The binder in this study covered a mostly helical surface of MoxR3, a protein from Actinomycetes, where small and aliphatic side chains lie among polar and charged ones. It was a 69-residue minibinder with two helices joined by a loop. Every structure and every verdict on binding came from computation, and none from measurement.

Target sequence: MHEDVLHYVVSLANATRHHPQVAVGASPRAELDLVQLSRARALLLGRDYVIPEDVKELATAAVAHRITLRPEMWVRKIAGADVVSELLRRLPVPRISGT

Starting binder: DRLRQIAAYIRPIASFIRYYYRLADELERSGDDDDHDDDFEFLSREIERFEKFAEKLRKMFRDLEAARR

Backbone model:
């Protein structure tokens, strides 16, 4: 896996830990699961390398159920997914040359 | 080896599917005051997407297992 893609995963997890609406951010377990799932998606698509699209497609599922939001966010059942999607839109996406 | 890797990939997907089913059940039962039709459709699509993902990995596992003979 490209180092830049791995840093992207770590950056997402760190962003959840610092997000003002998140009481408990994503653990290292969520990072490992996202890496594993990203590799699985790449494999199914005939690739032996992960691109940022793989991470973005799986991040909501892999991360949202492993964060704890502040109580005011509990009104919406999928608020965790919304937080992760917001972070994905904000974070710099690594560009992998020569894809 | 590759079979072990694929098996390891399938496990977290099952966990996500169960979580999304739980959220969908909670949403249906709670009767929240928000517009839940969009949320329910989102959860249903995600569940279907990950069920297909897991099935494709299971098929790949079976095909690779058979090919090793």
């Amino acid at each position: 896996m490209h180092e830049d893609v791995l840093h992207y995963v770590v950056s997402l997890a760190n962003a959840t830990r610092h997000h003002p609406q998140v009481a408990v951010g994503a653990s290292p377990r969520a990072e490992l699961d996202l890496v594993q799932l990203s590799r699985a998606r790449a494999l199914l698509l005939g690739r032996d390398y992960v691109i940022p699209e793989d991470v973005k497609e799986l991040a909501t599922a892999a991360v949202a159920h492993r964060i704890t939001l502040r109580p005011e966010m509990w009104v919406r059942k999928i608020a965790g997914a919304d937080v992760v999607s917001e972070l994905l839109r904000r974070l710099p996406v690594p560009r992998i040359s020569g894809t | 080896d590759r079979l072990r890797q694929i098996a390891a990939y399938i496990r977290p997907i099952a966990s996500f599917i169960r979580y999304y089913y739980r959220l969908a059940d909670e949403l249906e039962r709670s009767g929240d005051d928000d517009d839940h039709d969009d949320d329910f459709e989102f959860l249903s699509r995600e569940i279907e997407r990950f069920e297909k993902f897991a099935e494709k990995l299971r098929k790949m596992f079976r095909d690779l297992e058979a090919a090793r003979r």

The starting design could not be placed on the target with confidence, and it served as the first running best. Each mutant was made from the running best and compared with it.

## Mutant 1

With Lys56→Arg in place, the binder was predicted to bind about as well as before. The edit kept a long, positive side chain in the second helix. Neither version docked reliably, and the edit was not kept.

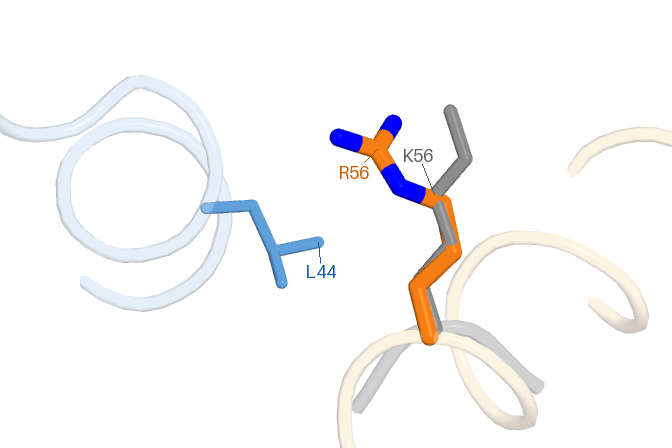
Lys56→Arg beside the target's Leu44, with the old side chain gray, the new one orange and the target blue. Throughout, dashed lines are the polar contacts of just the one model drawn; the text goes by what most predictions agree on, which may be fewer bonds.

## Mutant 2

Introducing Tyr19→Asp loosened the predicted grip on the target. A small acid replaced an aromatic ring in the first helix, but both placements were too uncertain for contacts to explain the loss. Tyrosine stayed.

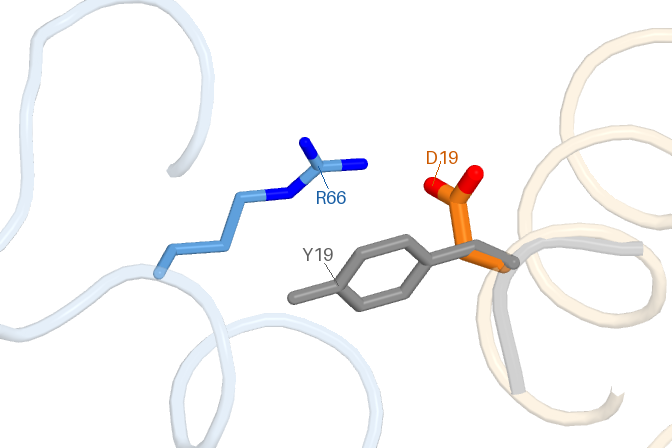
Tyr19→Asp near the target's Arg66, with the old binder laid onto the new pose.

## Mutant 3

Modelling of Asp32→Arg indicated essentially unaltered binding. The edit reversed a charge in the binder's acidic loop, where the arginine found no lasting partner on the target. It was set aside.

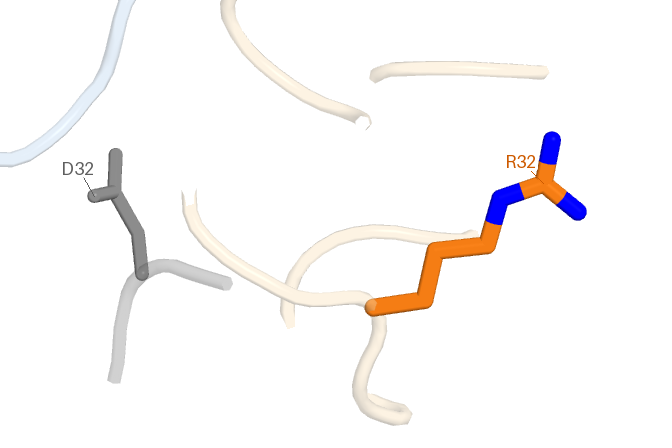
Asp32→Arg, with the old binder laid onto the new pose and no target residue close enough to draw.

## Mutant 4

With Leu57→Tyr, predicted binding went down. A larger, more polar side chain may have fitted poorly at this point in the second helix, although no dependable pose was available to show it. Leucine was retained.

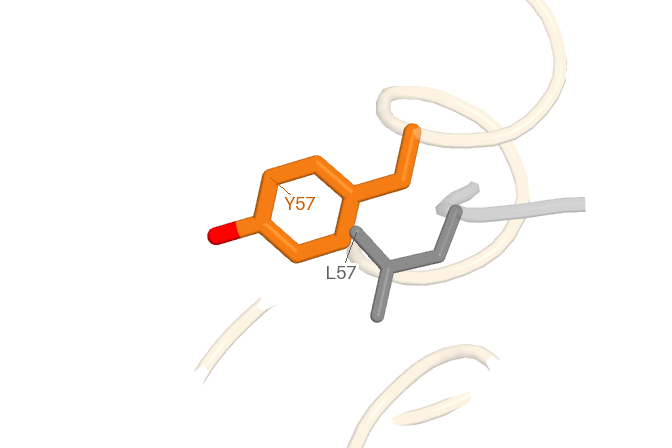
Leu57→Tyr, with the old binder laid onto the new pose and no target residue within drawing range.

## Mutant 5

Lys56→Val + Met60→Phe was computed to be unfavorable and was dropped. Two flexible side chains, one turn apart in the second helix, gave way to stiffer ones. The docking remained uncertain, and neither edit could be singled out.

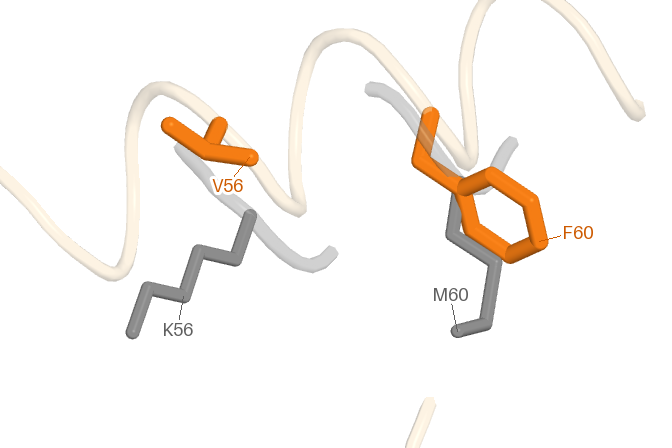
Lys56→Val + Met60→Phe, with the old binder laid onto the new pose and no target residue near enough to show.

## Mutant 6

Carrying Tyr9→Asp, the binder was impaired in predicted binding relative to the running best. The first helix lost a broad ring and gained a charge that is costly to bury, a possible cause that the unsettled poses could not confirm. The edit was discarded.

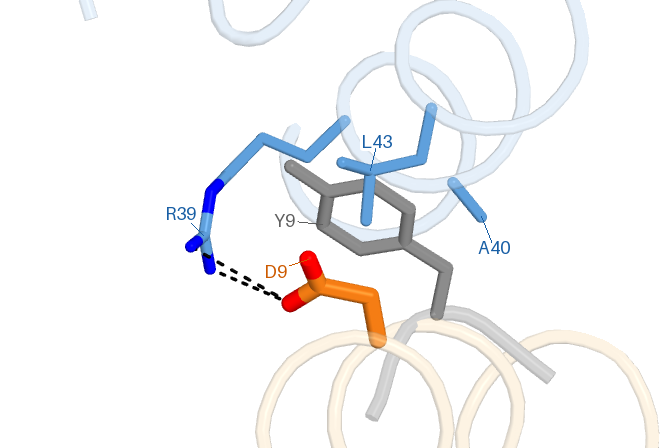
Tyr9→Asp by the target's Arg39, Ala40 and Leu43, with the old binder laid onto the new pose.

## Mutant 7

With Glu26→Asp in place, the binder was expected to bind much the same. This first-helix acid became shorter but kept its charge, and the complex stayed ill defined. The starting design remained the running best.

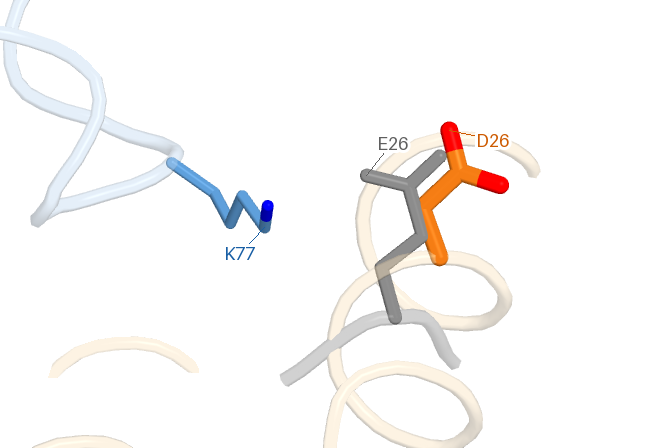
Glu26→Asp near the target's Lys77.

## Mutant 8

Introducing Leu43→Ile improved the predicted grip, and this mutant became the running best. A pose could now be trusted, with the new isoleucine of the second helix resting against the target's Ile78. Isoleucine branches closer to the backbone than leucine, and that shape may have suited its nonpolar neighbor or helped settle the binder's own helices.

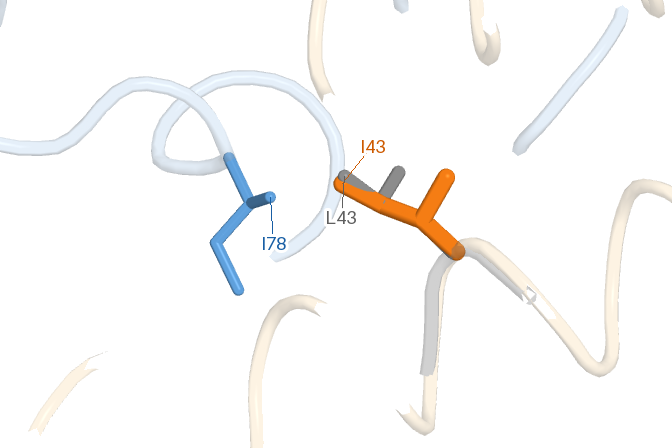
Leu43→Ile beside the target's Ile78.

## Mutant 9

Modelling of Arg2→Tyr + Leu23→Ala + Leu57→Phe indicated severely impaired binding. In the running best, the binder's Arg2 lay against the target's Leu43, its Leu23 against Lys77, and its Leu57 against Ala40 and Leu44. Changing them together left the docking uncertain again, and the edits were dropped. An aromatic residue at position 57 had now appeared in two losing mutants, though here its share of the loss was unknown.

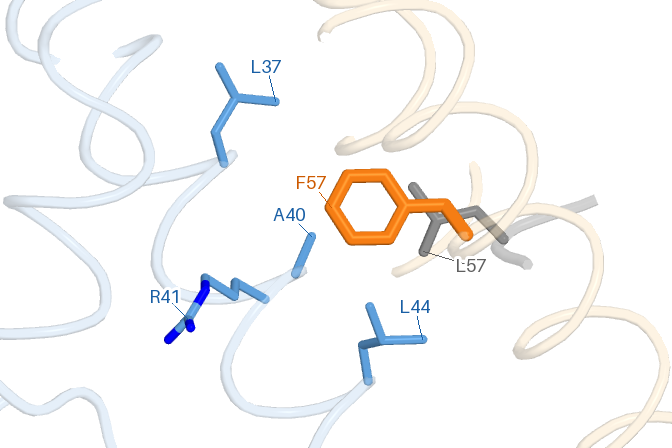
Leu57→Phe with the target's Leu37, Ala40, Arg41 and Leu44.

## Mutant 10

With Pro12→Val + Lys52→Asp, predicted binding went up, and both edits were carried forward. The binder's Val12 touched the target's Asp33 and Leu37, as proline had, while position 52 had no persistent contact in either form. Valine restores the backbone amide hydrogen that proline lacks and may have steadied the first helix. The charge reversal could also have contributed, since the edits were not tested apart.

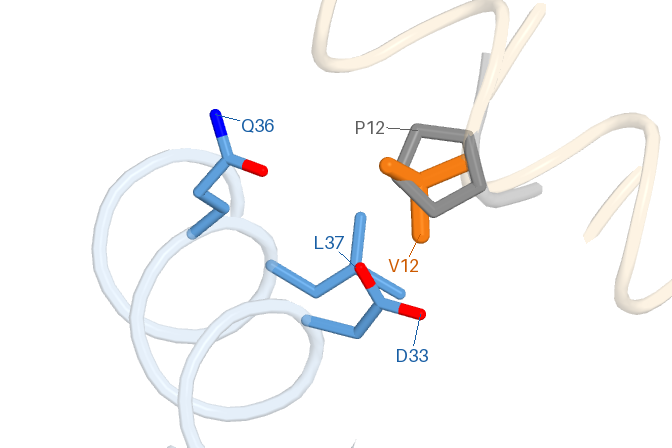
Pro12→Val against the target's Asp33, Gln36 and Leu37.

## Mutant 11

Leu27→Tyr had no clear effect on computed binding and was not kept. Like the leucine, this first-helix tyrosine leaned on the target's Lys77, and it added a hydrogen bond to that residue's backbone. A bond to an exposed loop may do little more than replace one to water.

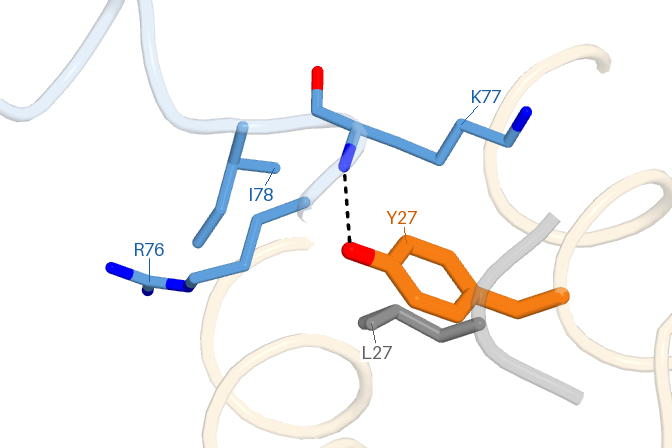
Leu27→Tyr by the target's Arg76, Lys77 and Ile78.

## Mutant 12

Carrying Tyr19→Asp, the binder was improved in predicted binding and became the running best. Tyrosine had simply rested on the target's His65. Aspartate kept that contact, hydrogen-bonded to the histidine and formed a salt bridge with the target's Arg66.

Nearby, the binder's Phe16 moved from the target's Ala61 to Arg66, its Tyr20 bonded to the backbone of Ala61, and its Phe50 reached Leu37. The same edit had fared worse in mutant 2, which suggests that the acid paid off only once the binder was seated well enough to present it to these partners.

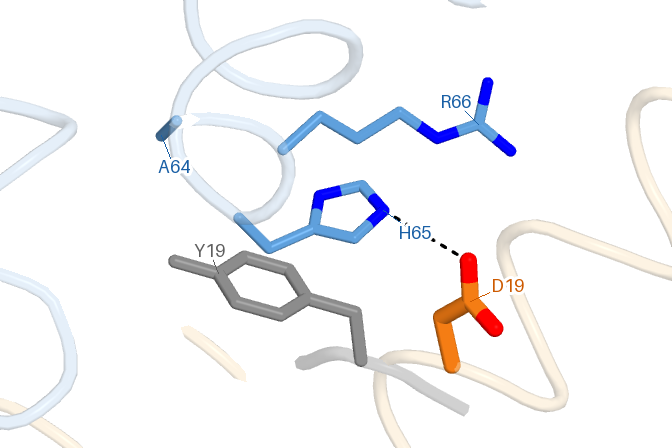
Tyr19→Asp with the target's Ala64, His65 and Arg66.

## Mutant 13

With His36→Val + Phe42→Trp + Lys56→Phe in place, the binder was predicted to bind far worse. Position 36 stayed clear of the target. The binder's Phe42 had lain on the target's Thr60 and Ala81, whereas tryptophan lay on Ile78 and Ala81.

Phe56 kept the lysine's contact with the target's Leu44, but the binder's Leu57 and Met60 both lost theirs. A new salt bridge from the binder's Glu26 to the target's Lys77 evidently did not compensate. The added bulk may have displaced the second helix, and none of the edits was kept.

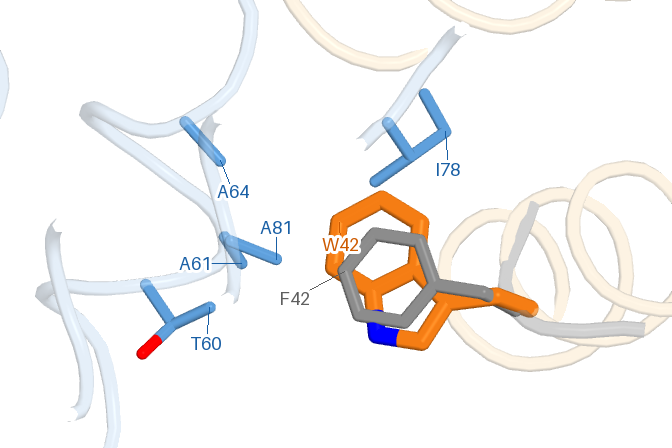
Phe42→Trp among the target's Thr60, Ala61, Ala64, Ile78 and Ala81.

## Mutant 14

Introducing Tyr9→Phe + Ile13→Met + Arg49→Met loosened the predicted grip, and the set was dropped. The binder's ring at position 9 still covered the target's Gln36, Arg39, Ala40 and Leu43, and position 13 still met Leu37. Position 49 traded a hydrogen bond to the backbone of the target's Glu57 for contact with Leu58.

Elsewhere, the binder's Arg2 and Ile6 left the target's Leu43, and its Phe53 left Ala40. This thinner packing may explain the loss, which could not be assigned to one edit.

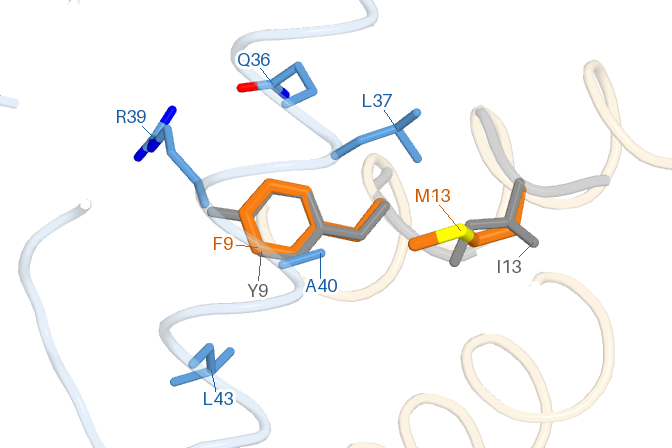
Tyr9→Phe + Ile13→Met over the target's Gln36, Leu37, Arg39, Ala40 and Leu43.

## Mutant 15

Modelling of Ile43→Arg indicated greatly impaired binding, so isoleucine stayed. By this stage the binder's Ile43 had no regular contact with the target, and arginine made none either. The contacts therefore did not explain the result. The position may have supported the binder's own packing, which a long, charged side chain could upset.

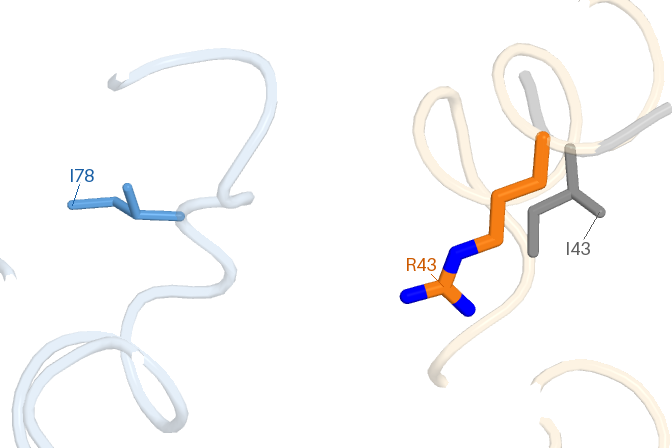
Ile43→Arg near the target's Ile78.

## Mutant 16

With Phe16→Gln, predicted binding went up, giving a new running best. The first-helix phenylalanine had spread over the target's Asp33, Leu37, Ala62, His65 and Arg66. Glutamine kept the Leu37 contact and hydrogen-bonded to both Asp33 and His65. Its amide can donate and accept hydrogen bonds, and probably satisfied polar groups that the ring had merely covered.

The binder's Val12 also gained the target's Gln36, while its Asp39 touched Lys77 and bonded to the backbone of Ile78.

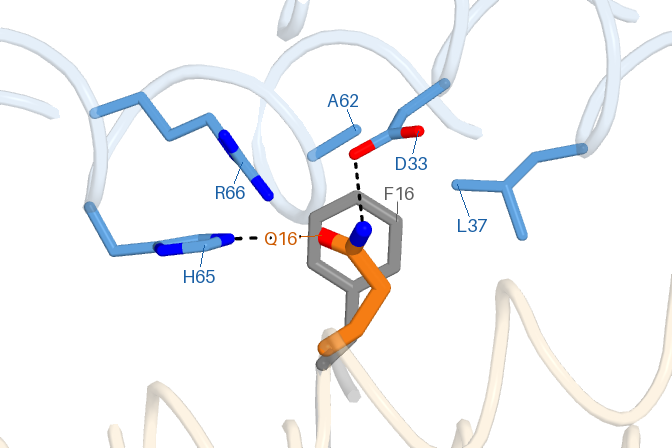
Phe16→Gln among the target's Asp33, Leu37, Ala62, His65 and Arg66.

## Mutant 17

Phe53→Met made little difference to computed binding and was not carried forward. In the second helix, methionine preserved the ring's contacts with the target's Ala40, Arg41 and Leu44, giving up only Leu58. A flexible nonpolar chain apparently served about as well as an aromatic one.

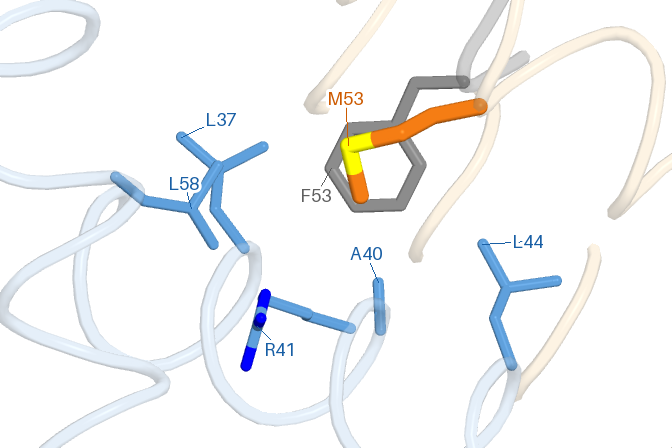
Phe53→Met facing the target's Leu37, Ala40, Arg41, Leu44 and Leu58.

## Mutant 18

Carrying Glu46→Tyr + Phe53→Glu, the binder was heavily impaired in predicted binding, and both edits were discarded. Position 46 still touched the target's Ala61, but Glu53 retained only Leu44 and formed no salt bridge with the target's Arg41. The binder's Lys56 lost Leu44, and its Asp39 let go of Lys77 and Ile78. An unpaired charge on a largely nonpolar patch was a plausible cause, although the tyrosine could not be ruled out.

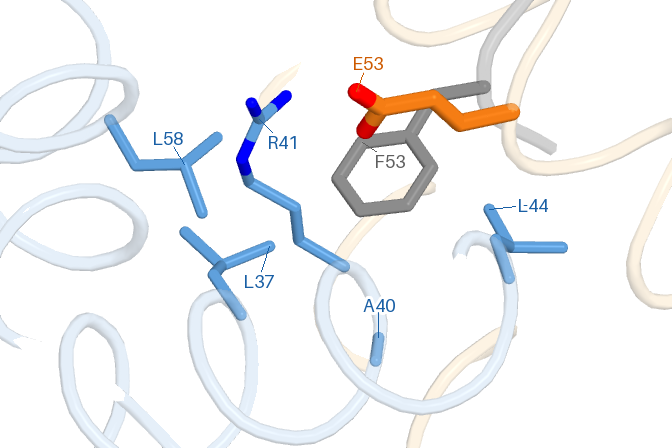
Phe53→Glu facing the target's Leu37, Ala40, Arg41, Leu44 and Leu58.

## Mutant 19

With Glu46→Asn + Arg49→Leu + Phe53→Met in place, the binder was predicted to bind better, and all three edits were kept. The binder's Asn46 stayed on the target's Ala61, and its Met53 on Ala40, Arg41 and Leu44. Arg49 had by now no stable partner, and its replacement only grazed the target's Leu58 and Ala61. The binder's Phe42 exchanged the target's Ile78 for Ala64, and its Asp39 lost its hold on Lys77 and Ile78.

Since Phe53→Met alone had been neutral, the gain presumably involved the other edits or the combination. Removing charges beside a nonpolar surface may have made that surface easier to bury.

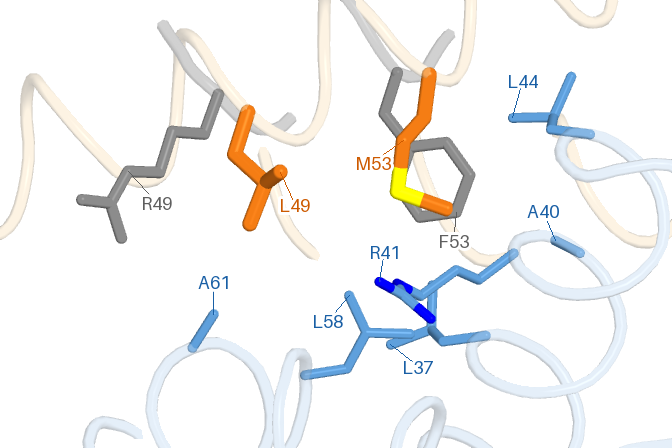
Arg49→Leu + Phe53→Met with the target's Leu37, Ala40, Arg41, Leu44, Leu58 and Ala61.

## What the target favored

Mutant 19 was the best design overall, with a confidently modelled interface and far better predicted binding than the start. It carried Pro12→Val + Phe16→Gln + Tyr19→Asp + Leu43→Ile + Glu46→Asn + Arg49→Leu + Lys52→Asp + Phe53→Met.

Final binder: DRLRQIAAYIRVIASQIRDYYRLADELERSGDDDDHDDDFEFISRNIELFEDMAEKLRKMFRDLEAARR

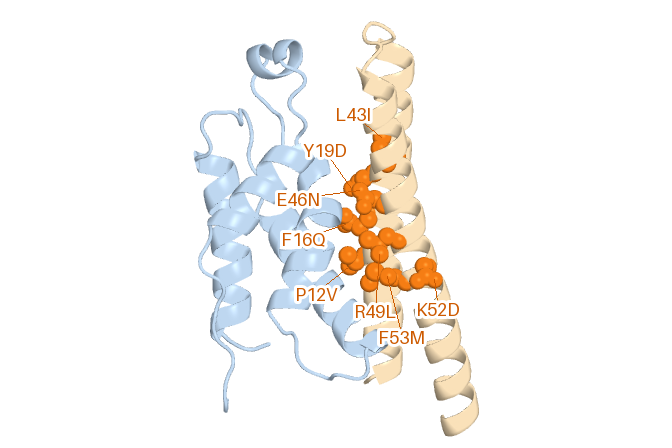
The whole final complex, with the target pale blue, the binder pale orange and the side chains that differ from the start as orange spheres.

The predictions favored nonpolar cover for the target's helix from Gln36 to Leu44. The binder's first helix supplied Ile6, the ring of Tyr9 and Val12, and its second supplied Phe50, methionine or phenylalanine at 53, Leu57, Met60 and the long chain of Lys56. Over the target's Thr60, Ala61, Ala64 and Ala81, they favored the binder's Phe42 and, as part of a group of edits, uncharged residues at 46 and 49.

At the target's Asp33, His65 and Arg66, they favored matched polar partners: an amide at binder position 16 and, once the pose was established, an acid at 19. Beside these, the binder's Tyr20 bonded to the backbone of the target's Ala61. Isoleucine was the preferred residue at binder position 43, even without a lasting contact.

The predictions argued against aspartate at binder position 9, arginine at 43 and tyrosine at 57. Less certainly, because the edits came in groups, they disfavored an acid at 53 and extra bulk at 42 and 56. Added bonds to the target's Lys77 loop brought no clear predicted benefit on their own.